# Side-chain swaps in a nanobody against a Brevundimonas phage tail assembly protein

The target, a phage tail assembly protein from Brevundimonas: MTDAAPAPETDTAAVAQADTPSARKDRPTHDAGGRPIRWVDLDNPIVRGGKEIYEIYLRKPLGGALRGTNLNDLYKMDVNACSVVVPRISEPKIPQDEFLAMEPEDIASICGEVTGFLLTKQQKESAGLES

The starting binder, a 124-residue nanobody: EVQLVESGGGLVQPGGSLRLSCAASGFTSSIRVSGWFRQAPGQEREFVALIFHVNGYTDYSDSAKGRFTISRDNAKNTVYLQMNSLKPEDTGVYFCAASGFFTGSRRREEYDYWGQGTQVTVSS

Co-folded model of the target and the binder:
């Protein structure tokens, strides 16, 4: 029996991705292959194998993940543009049609993190994100 | 490590306006989203507005839409809430909140940092 605070998607053995708010700072920042990732907490779960999942992560997109869209639309959180990219970078994978059916607050959370991956150094400085 | 300090609250007549400010200090480069919440006596803290610290994305509660405007001055590390056409039901303590993650959520649990609150009273 694990003490995971959120409703974990798995049995006790595979827990811990969706921990308490304080444990959220302890989440991995990179996947096993070293790719930067960003976590998203969902207000409304997605369902996989009959299980409700309240947290996902996004991998930093490489150029191939961006094909069929453009950086300006992604920066502006254009939902259609994000819907092309999200299936390519989300874990678990969120297909385009499922993404477009999500509630607006969850779409905004995901699109915000996509935007965050794509900021240039200048854009980060202008937004006050460089320390 | 982030401190938020609200100001600008006060007593105003119905139909009046106030501008609230939230000054951030400390490790402010970690902030991704700022929001305003309010709490009337005996009520749960409720969402008012949010703004992303990039691209200017905003969202508002139904009661705030069309009357309130959230904005941000990055150079001053300050977030504002312009409140127009104030009503008695807007009375409460207004709290500034911030998150280190982009979140479109209106839930207070998604916000990591909180100010002490500033009182807004709308009364004739």
């Amino acid at each position: 029996m694990t003490d995971a605070a959120p409703a974990p998607e798995t049995d006790t053995a595979a827990v811990a991705q969706a921990d308490t708010p304080s444990a959220r700072k302890d989440r991995p920042t990179h996947d096993a292959g070293g790719r930067p990732i960003r976590w998203v907490d969902l207000d409304n779960p997605i369902v996989r194998g009959g299980k409700e999942i309240y947290e996902i992560y996004l991998r930093k997109p490489l150029g191939g993940a961006l094909r069929g869209t453009n950086l300006n639309d992604l920066y502006k959180m254009d939902v259609n543009a994000c819907s092309v990219v999200v299936p390519r970078i989300s874990e678990p994978k969120i297909p385009q049609d499922e993404f477009l059916a999500m509630e607006p607050e969850d779409i905004a959370s995901i699109c915000g993190e996509v935007t965050g991956f794509l900021l240039t150094k200048q854009q980060k400085e202008s937004a006050g994100l460089e320390s | 490590e982030v401190q938020l300090v609200e100001s600008g609250g006060g007593l105003v007549q119905p139909g009046g306006s106030l501008r609230l400010s939230c000054a951030a200090s400390g490790f402010t480069s970690s902030i991704r989203v700022s929001g305003w919440f309010r709490q009337a006596p005996g009520q749960e803290r409720e969402f008012v507005a949010l703004i992303f610290h990039v691209n200017g994305y905003t969202d508002y509660s139904d009661s705030a839409k069309g009357r309130f405007t959230i904005s941000r001055d990055n150079a001053k590390n300050t977030v504002y809430l312009q409140m127009n056409s104030l009503k008695p039901e807007d009375t409460g303590v207004y709290f500034c909140a911030a998150s280190g993650f982009f979140t479109g959520s209106r839930r207070r649990e998604e916000y990591d940092y909180w100010g002490q609150g500033t009182q807004v009273t709308v009364s004739s």

The site includes a largely nonpolar patch formed by target Tyr75, Met77, Ala108, Gly112, Thr115 and Leu119. The target also presents basic Arg24 and Arg38, acidic Asp41 and Asp43, and a C-terminal stretch from Ser126 to Glu130. The nanobody meets this surface with its three binding loops, CDR1 to CDR3, and part of its framework.

Every structure and effect on binding described here is computed, not measured. Residues are numbered sequentially along each chain, not by an antibody scheme. Each mutant is made from and compared with the current lead, the best design so far.

## 1. Ser29→Pro + Thr103→Leu

Together, Ser29→Pro + Thr103→Leu are predicted to weaken binding greatly. In the lead, CDR1 Ser29 rests against target Glu130, while CDR3 Thr103 only grazes target Ser109. The mutant cannot be placed reliably on the target. Proline may restrict the backbone, or leucine may crowd its neighbours, but neither swap is tested alone.

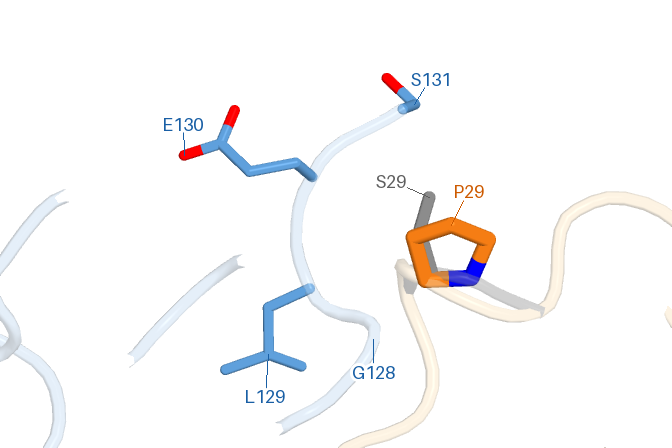
Ser29→Pro, overlaid on the earlier pose near target Leu129 and Glu130, with the old side chain gray, the new one orange and target residues blue. Each close-up shows one of several predicted models, with close polar atoms joined by dashes; the text follows the consensus of the predictions, so the two can differ.

## 2. Tyr57→Arg

The Tyr57→Arg mutant is far less likely to bind, by the model. Tyr57 in CDR2 lies against target Met77 and Ala108, and no dependable pose emerges once it is replaced. A charged arginine is probably a poor substitute for a flat ring over these nonpolar side chains.

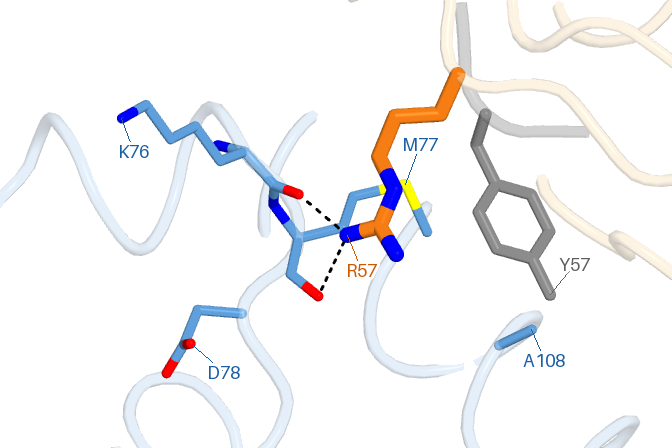
Tyr57→Arg beside target Lys76, Met77, Asp78 and Ala108.

## 3. Phe52→Ser

Phe52→Ser underperforms badly in silico. This CDR2 phenylalanine covers target Met77, Ala108 and Gly112, where glycine's lack of a side chain lets a ring come close to the helix. The mutant's placement is uncertain, but small, polar serine would presumably leave that surface uncovered.

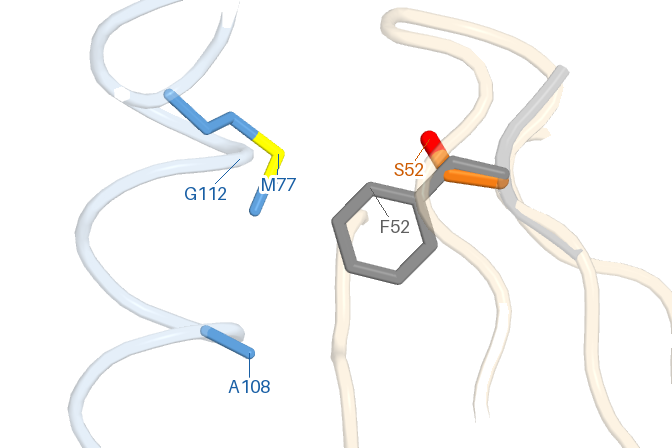
Phe52→Ser, overlaid on the earlier pose, with target Met77, Ala108 and Gly112.

## 4. Val54→Tyr

Val54→Tyr is predicted to be severely damaging. The compact CDR2 valine nestles against target Thr115 and Leu119, whereas the mutant has no trustworthy bound structure. A likely reading is that tyrosine is too large for the space: extra surface helps only where there is room for it.

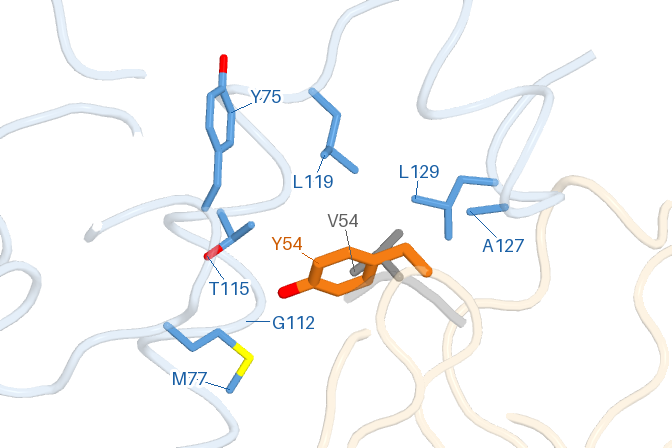
Val54→Tyr among target Tyr75, Met77, Thr115 and Leu119.

## 5. Arg32→Phe

With Arg32→Phe, binding is predicted to weaken sharply. Arg32 in CDR1 touches target Leu129 but also sits near the like charge of target Arg38, so a neutral, nonpolar replacement looks attractive on paper. Yet the mutant yields no reliable pose, and the contacts do not explain why. The starting design remains the current lead.

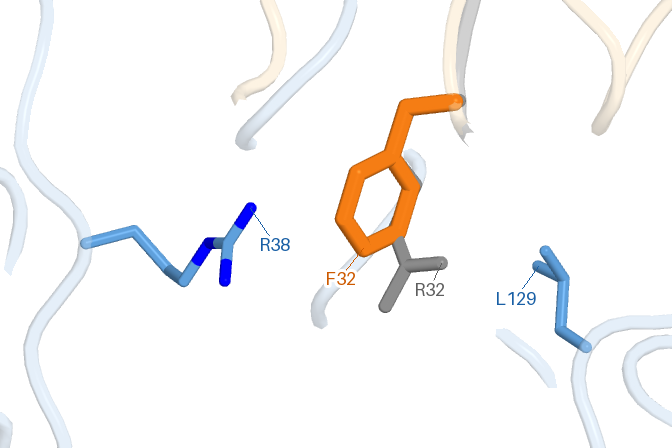
Arg32→Phe, overlaid on the earlier pose, with target Arg38 and Leu129.

## 6. Phe102→Lys

Phe102→Lys makes the nanobody much less likely to bind, by the model. Phe102 in CDR3 lies across target Gly112 and Glu113, and its backbone hydrogen-bonds to that glutamate. Lysine could in principle pair with the acid, but no convincing complex results. The ring's broad contact with the helix appears to matter more than an opposite charge.

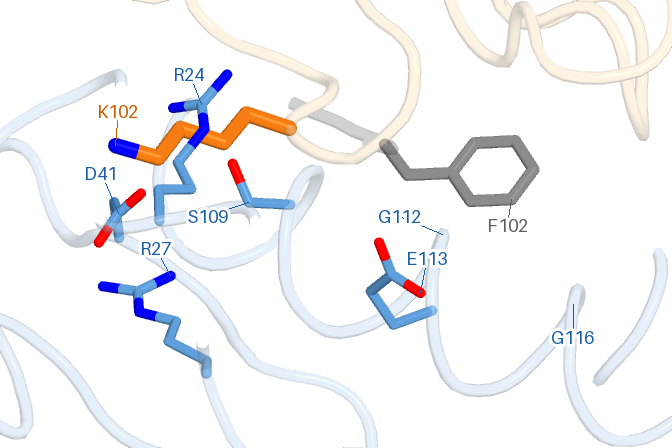
Phe102→Lys, overlaid on the earlier pose, near target Gly112, Glu113 and Gly116.

## 7. Phe101→Lys

In silico, Phe101→Lys underperforms by a wide margin. The CDR3 ring leans on target Arg24 and Arg38, and the lysine mutant cannot be positioned with confidence. Added positive charge may be unwelcome in this particular version of the loop, but the contacts leave the cause unsettled.

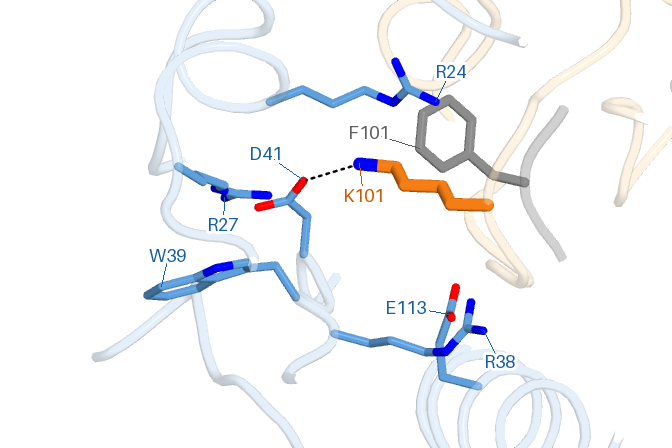
Phe101→Lys near target Arg24, Arg27, Arg38 and Asp41.

## 8. Glu110→Arg

Glu110→Arg is predicted to strengthen binding greatly. The CDR3 glutamate holds a negative charge close to target Asp41 and Asp43. Arginine instead forms a salt bridge with Asp43, lies against Asp41 and hydrogen-bonds to the backbone of target Leu42, while its own backbone bonds to target Arg24.

Turning repulsion into attraction probably explains the size of the gain, since a single swap both removes a penalty and adds a favorable pairing. This mutant becomes the current lead.

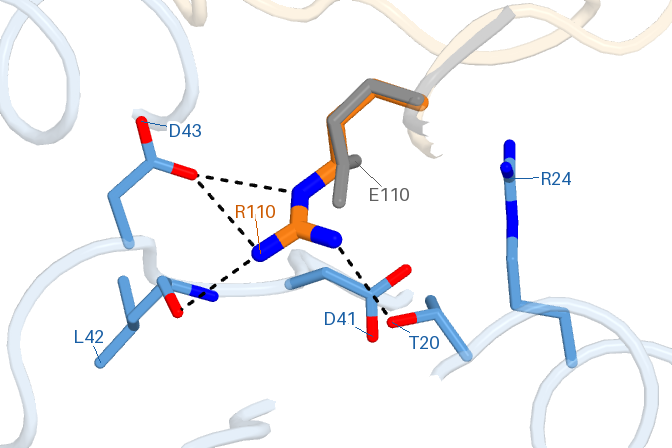
Glu110→Arg, with the old binder overlaid on the new pose, beside target Arg24, Asp41, Leu42 and Asp43.

## 9. Phe101→Trp

Phe101→Trp is predicted to be tolerated, with no clear gain. The larger ring keeps the contacts with target Arg24 and Arg38 and also reaches target Trp39. Elsewhere, binder Asn55 loses its backbone hydrogen bond to target Tyr75. More aromatic surface here seems to bring no net benefit, and the swap is not kept.

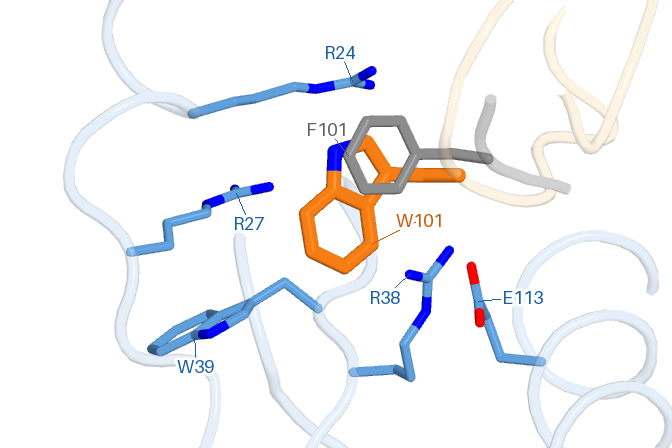
Phe101→Trp with target Arg24, Arg38 and Trp39.

## 10. Arg110→Tyr + Asp112→Met

The Arg110→Tyr + Asp112→Met mutant underperforms in silico. Tyrosine touches target Pro21, Asp41 and Asp43 and hydrogen-bonds to the last, but cannot replace arginine's salt bridge. Further along CDR3, methionine gives up the salt bridge to target Arg24 and finds no lasting partner.

Binder Arg107 gains a salt bridge to target Asp19, while other contacts lapse, including the backbone bond from binder Gly100 to target Arg38. Lost charge pairing is a plausible cause, though each swap's share is unknown.

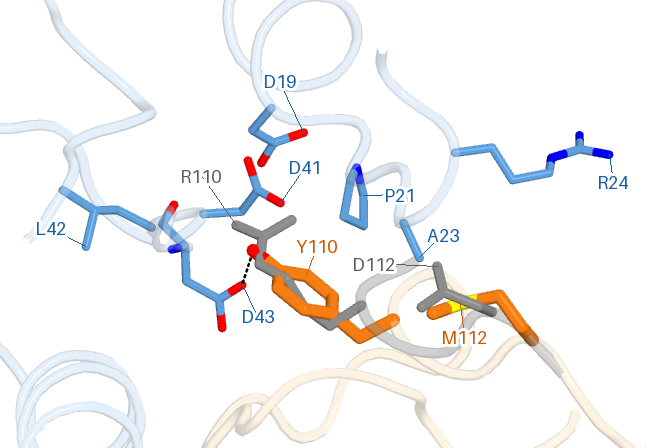
Arg110→Tyr + Asp112→Met near target Pro21, Arg24, Asp41 and Asp43.

## 11. Arg107→Ser

Arg107→Ser is predicted to weaken binding. In the lead, this CDR3 arginine lies against target Asp43, forming a salt bridge with its side chain and a hydrogen bond to its backbone. Serine hardly reaches it. The nanobody also shifts, and binder Ser29 loses touch with target Leu129. The acidic loop seems to reward a long, positive side chain here even with binder Arg110 present.

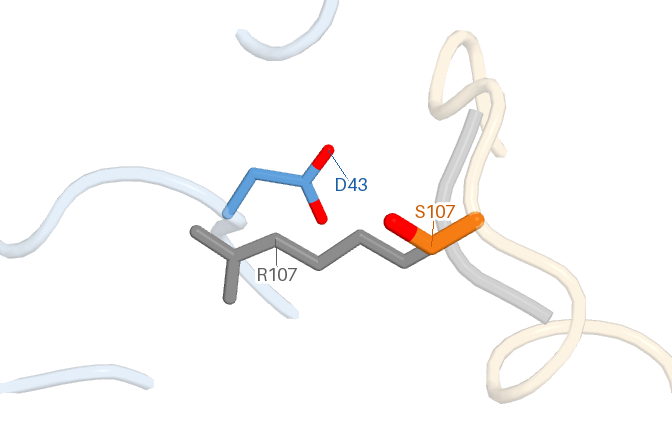
Arg107→Ser beside target Asp43.

## 12. Thr28→Leu + Gly100→Glu

Thr28→Leu + Gly100→Glu leaves the nanobody about as likely to bind, by the model. Thr28 in CDR1 only brushes target Gly128, and leucine makes no steady contact. In CDR3, Glu100 keeps glycine's hydrogen bond to target Arg38, which uses the binder's backbone and so can survive a change of side chain. Neither swap is carried forward.

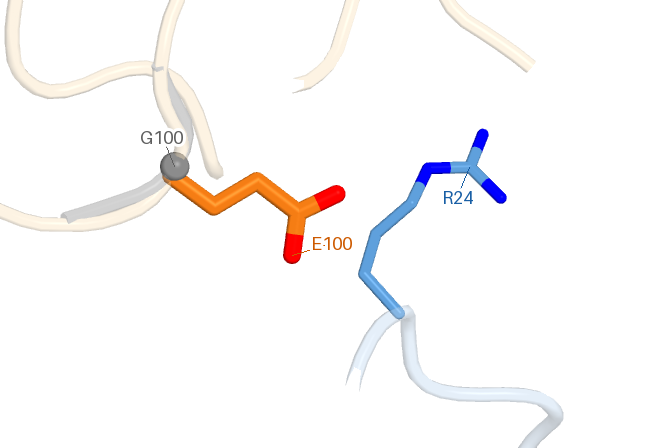
Gly100→Glu near target Arg24.

## 13. Gly104→His

Gly104→His is predicted to be highly damaging. The backbone of CDR3 Gly104 hydrogen-bonds to target Ser109, and with histidine there is no credible pose. The loop may pass too close to the helix to admit a side chain, or it may need a bend that glycine adopts most easily.

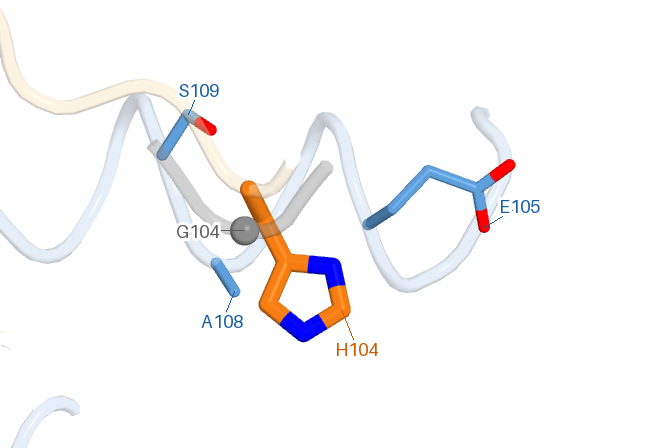
Gly104→His with target Glu105, Ala108 and Ser109.

## 14. Phe101→Arg + Arg110→Lys

Phe101→Arg + Arg110→Lys performs on a par with the current lead in silico. Binder Arg101 trades the ring's contacts for a salt bridge with target Asp41, though it also approaches the like charge of target Arg27. Binder Lys110 keeps the salt bridge to target Asp43 but loses the hydrogen bond to target Leu42. Gains and losses may cancel, and the lead is unchanged.

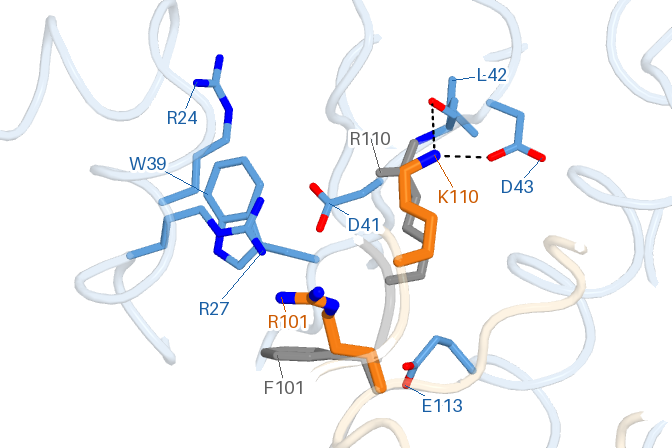
Phe101→Arg + Arg110→Lys among target Arg24, Arg27, Asp41 and Asp43.

## 15. Val33→Thr + Phe101→Ser

The pair Val33→Thr + Phe101→Ser is predicted to be advantageous. Position 33 in CDR1 has no steady target contact before or after, and binder Ser101 only skims target Arg38 and Glu113. The new contact appears next door, where binder Phe102 extends onto target Gly116.

A smaller neighbour might let that ring settle, or threonine might adjust the loops from within the nanobody. Neither swap can take the credit alone, and both join Arg110 in the current lead.

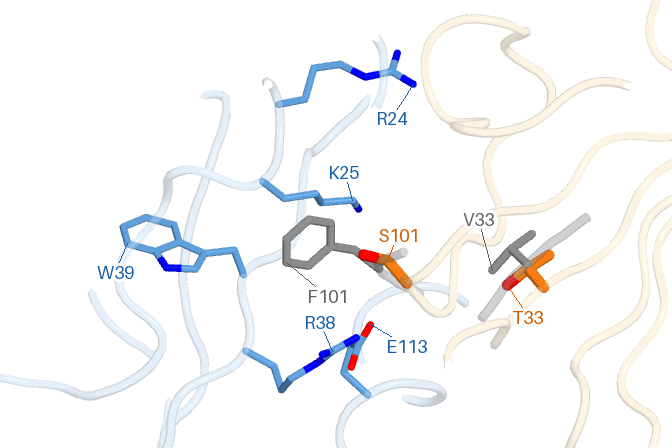
Val33→Thr + Phe101→Ser with target Arg24, Arg38, Trp39 and Glu113.

## 16. Phe52→Tyr + Glu109→Asp

By the model, Phe52→Tyr + Glu109→Asp is far less likely to bind. Tyrosine still covers target Met77 and Gly112, but now meets target Ala108 through a hydrogen bond to its backbone. In CDR3, Asp109 lacks the backbone bond that glutamate makes to target Arg24.

The pose shifts, and binder Arg107 loses its salt bridge and hydrogen bond to target Asp43. Either of these conservative swaps could be responsible for that wider disruption.

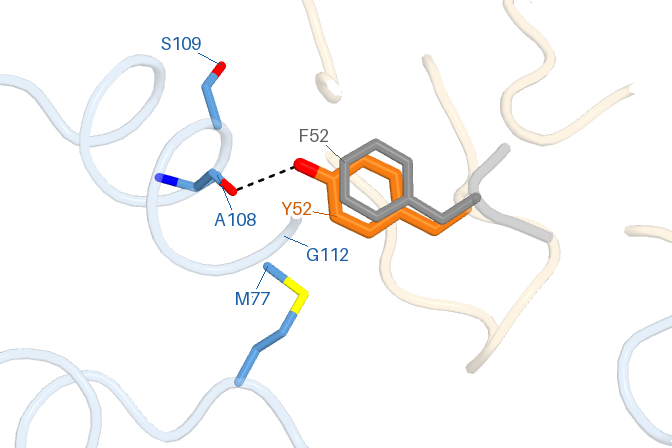
Phe52→Tyr against target Met77, Ala108, Ser109 and Gly112.

## 17. Phe52→Trp + Arg110→Ile

Phe52→Trp + Arg110→Ile underperforms heavily in silico. Tryptophan retains phenylalanine's partners. Isoleucine stays against target Asp41 but forfeits the salt bridge to Asp43 and the hydrogen bond to Leu42, and binder Arg107 loses its bond to the backbone of target Asp43. These changes point toward the missing positive charge, although a cost from the larger ring cannot be excluded.

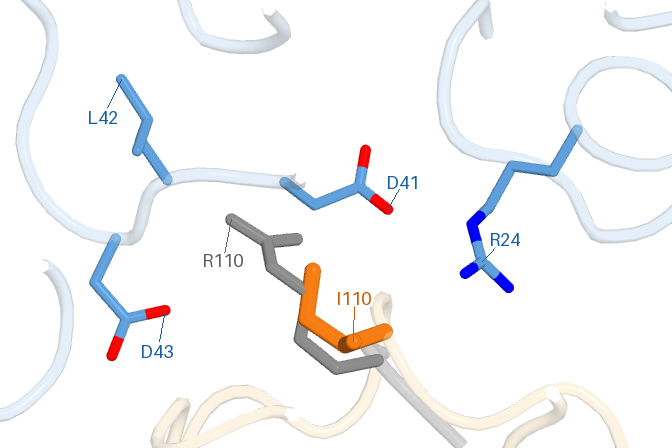
Arg110→Ile beside target Arg24, Asp41, Leu42 and Asp43.

## 18. Gly104→Pro

Gly104→Pro is predicted to weaken binding drastically. Glycine's backbone bonds to target Ser109, whereas the proline mutant has no well-defined pose. Proline adds bulk, restricts the backbone and removes its amide hydrogen. Since histidine also fares poorly, limited space or a need for glycine's flexibility is the likelier shared explanation.

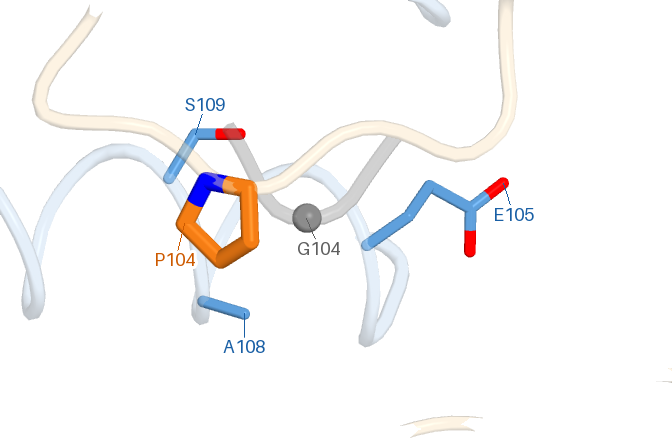
Gly104→Pro, overlaid on the earlier pose, with target Glu105, Ala108 and Ser109.

## The best design and what the target wants

The best design comes from mutant 15 and carries Val33→Thr + Phe101→Ser + Glu110→Arg. It far outperforms the starting nanobody in silico, and its interface is predicted with confidence.

Its sequence: EVQLVESGGGLVQPGGSLRLSCAASGFTSSIRTSGWFRQAPGQEREFVALIFHVNGYTDYSDSAKGRFTISRDNAKNTVYLQMNSLKPEDTGVYFCAASGSFTGSRRRERYDYWGQGTQVTVSS

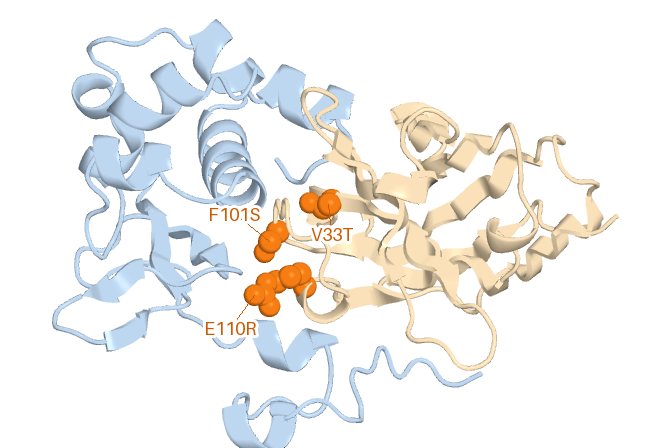
The final complex, with the target pale blue, the binder pale orange and the side chains that differ from the start as orange spheres.

At the target's acidic Asp41 and Asp43, the predictions favor long, positive side chains at binder positions 107 and 110. Arginine suits both, and lysine at 110 is tolerated alongside Arg101. Binder Asp112 pairs with target Arg24, though its contribution is not isolated.

Over the nonpolar patch and adjoining helix surface, they favor aromatic rings at binder Phe52, Tyr57 and Phe102, with compact Val54 beside them. They also favor keeping binder Gly104 next to target Ser109 and, for less obvious reasons, binder Arg32. Binder position 101 is more permissive, accepting tryptophan alone and arginine or serine in paired swaps, although lysine fares badly in the starting design.

By these predictions, the binder should avoid an acid at 110, loss of positive charge facing target Asp43, small polar or charged replacements for the central rings, a bulky residue at 54, and a side chain at 104.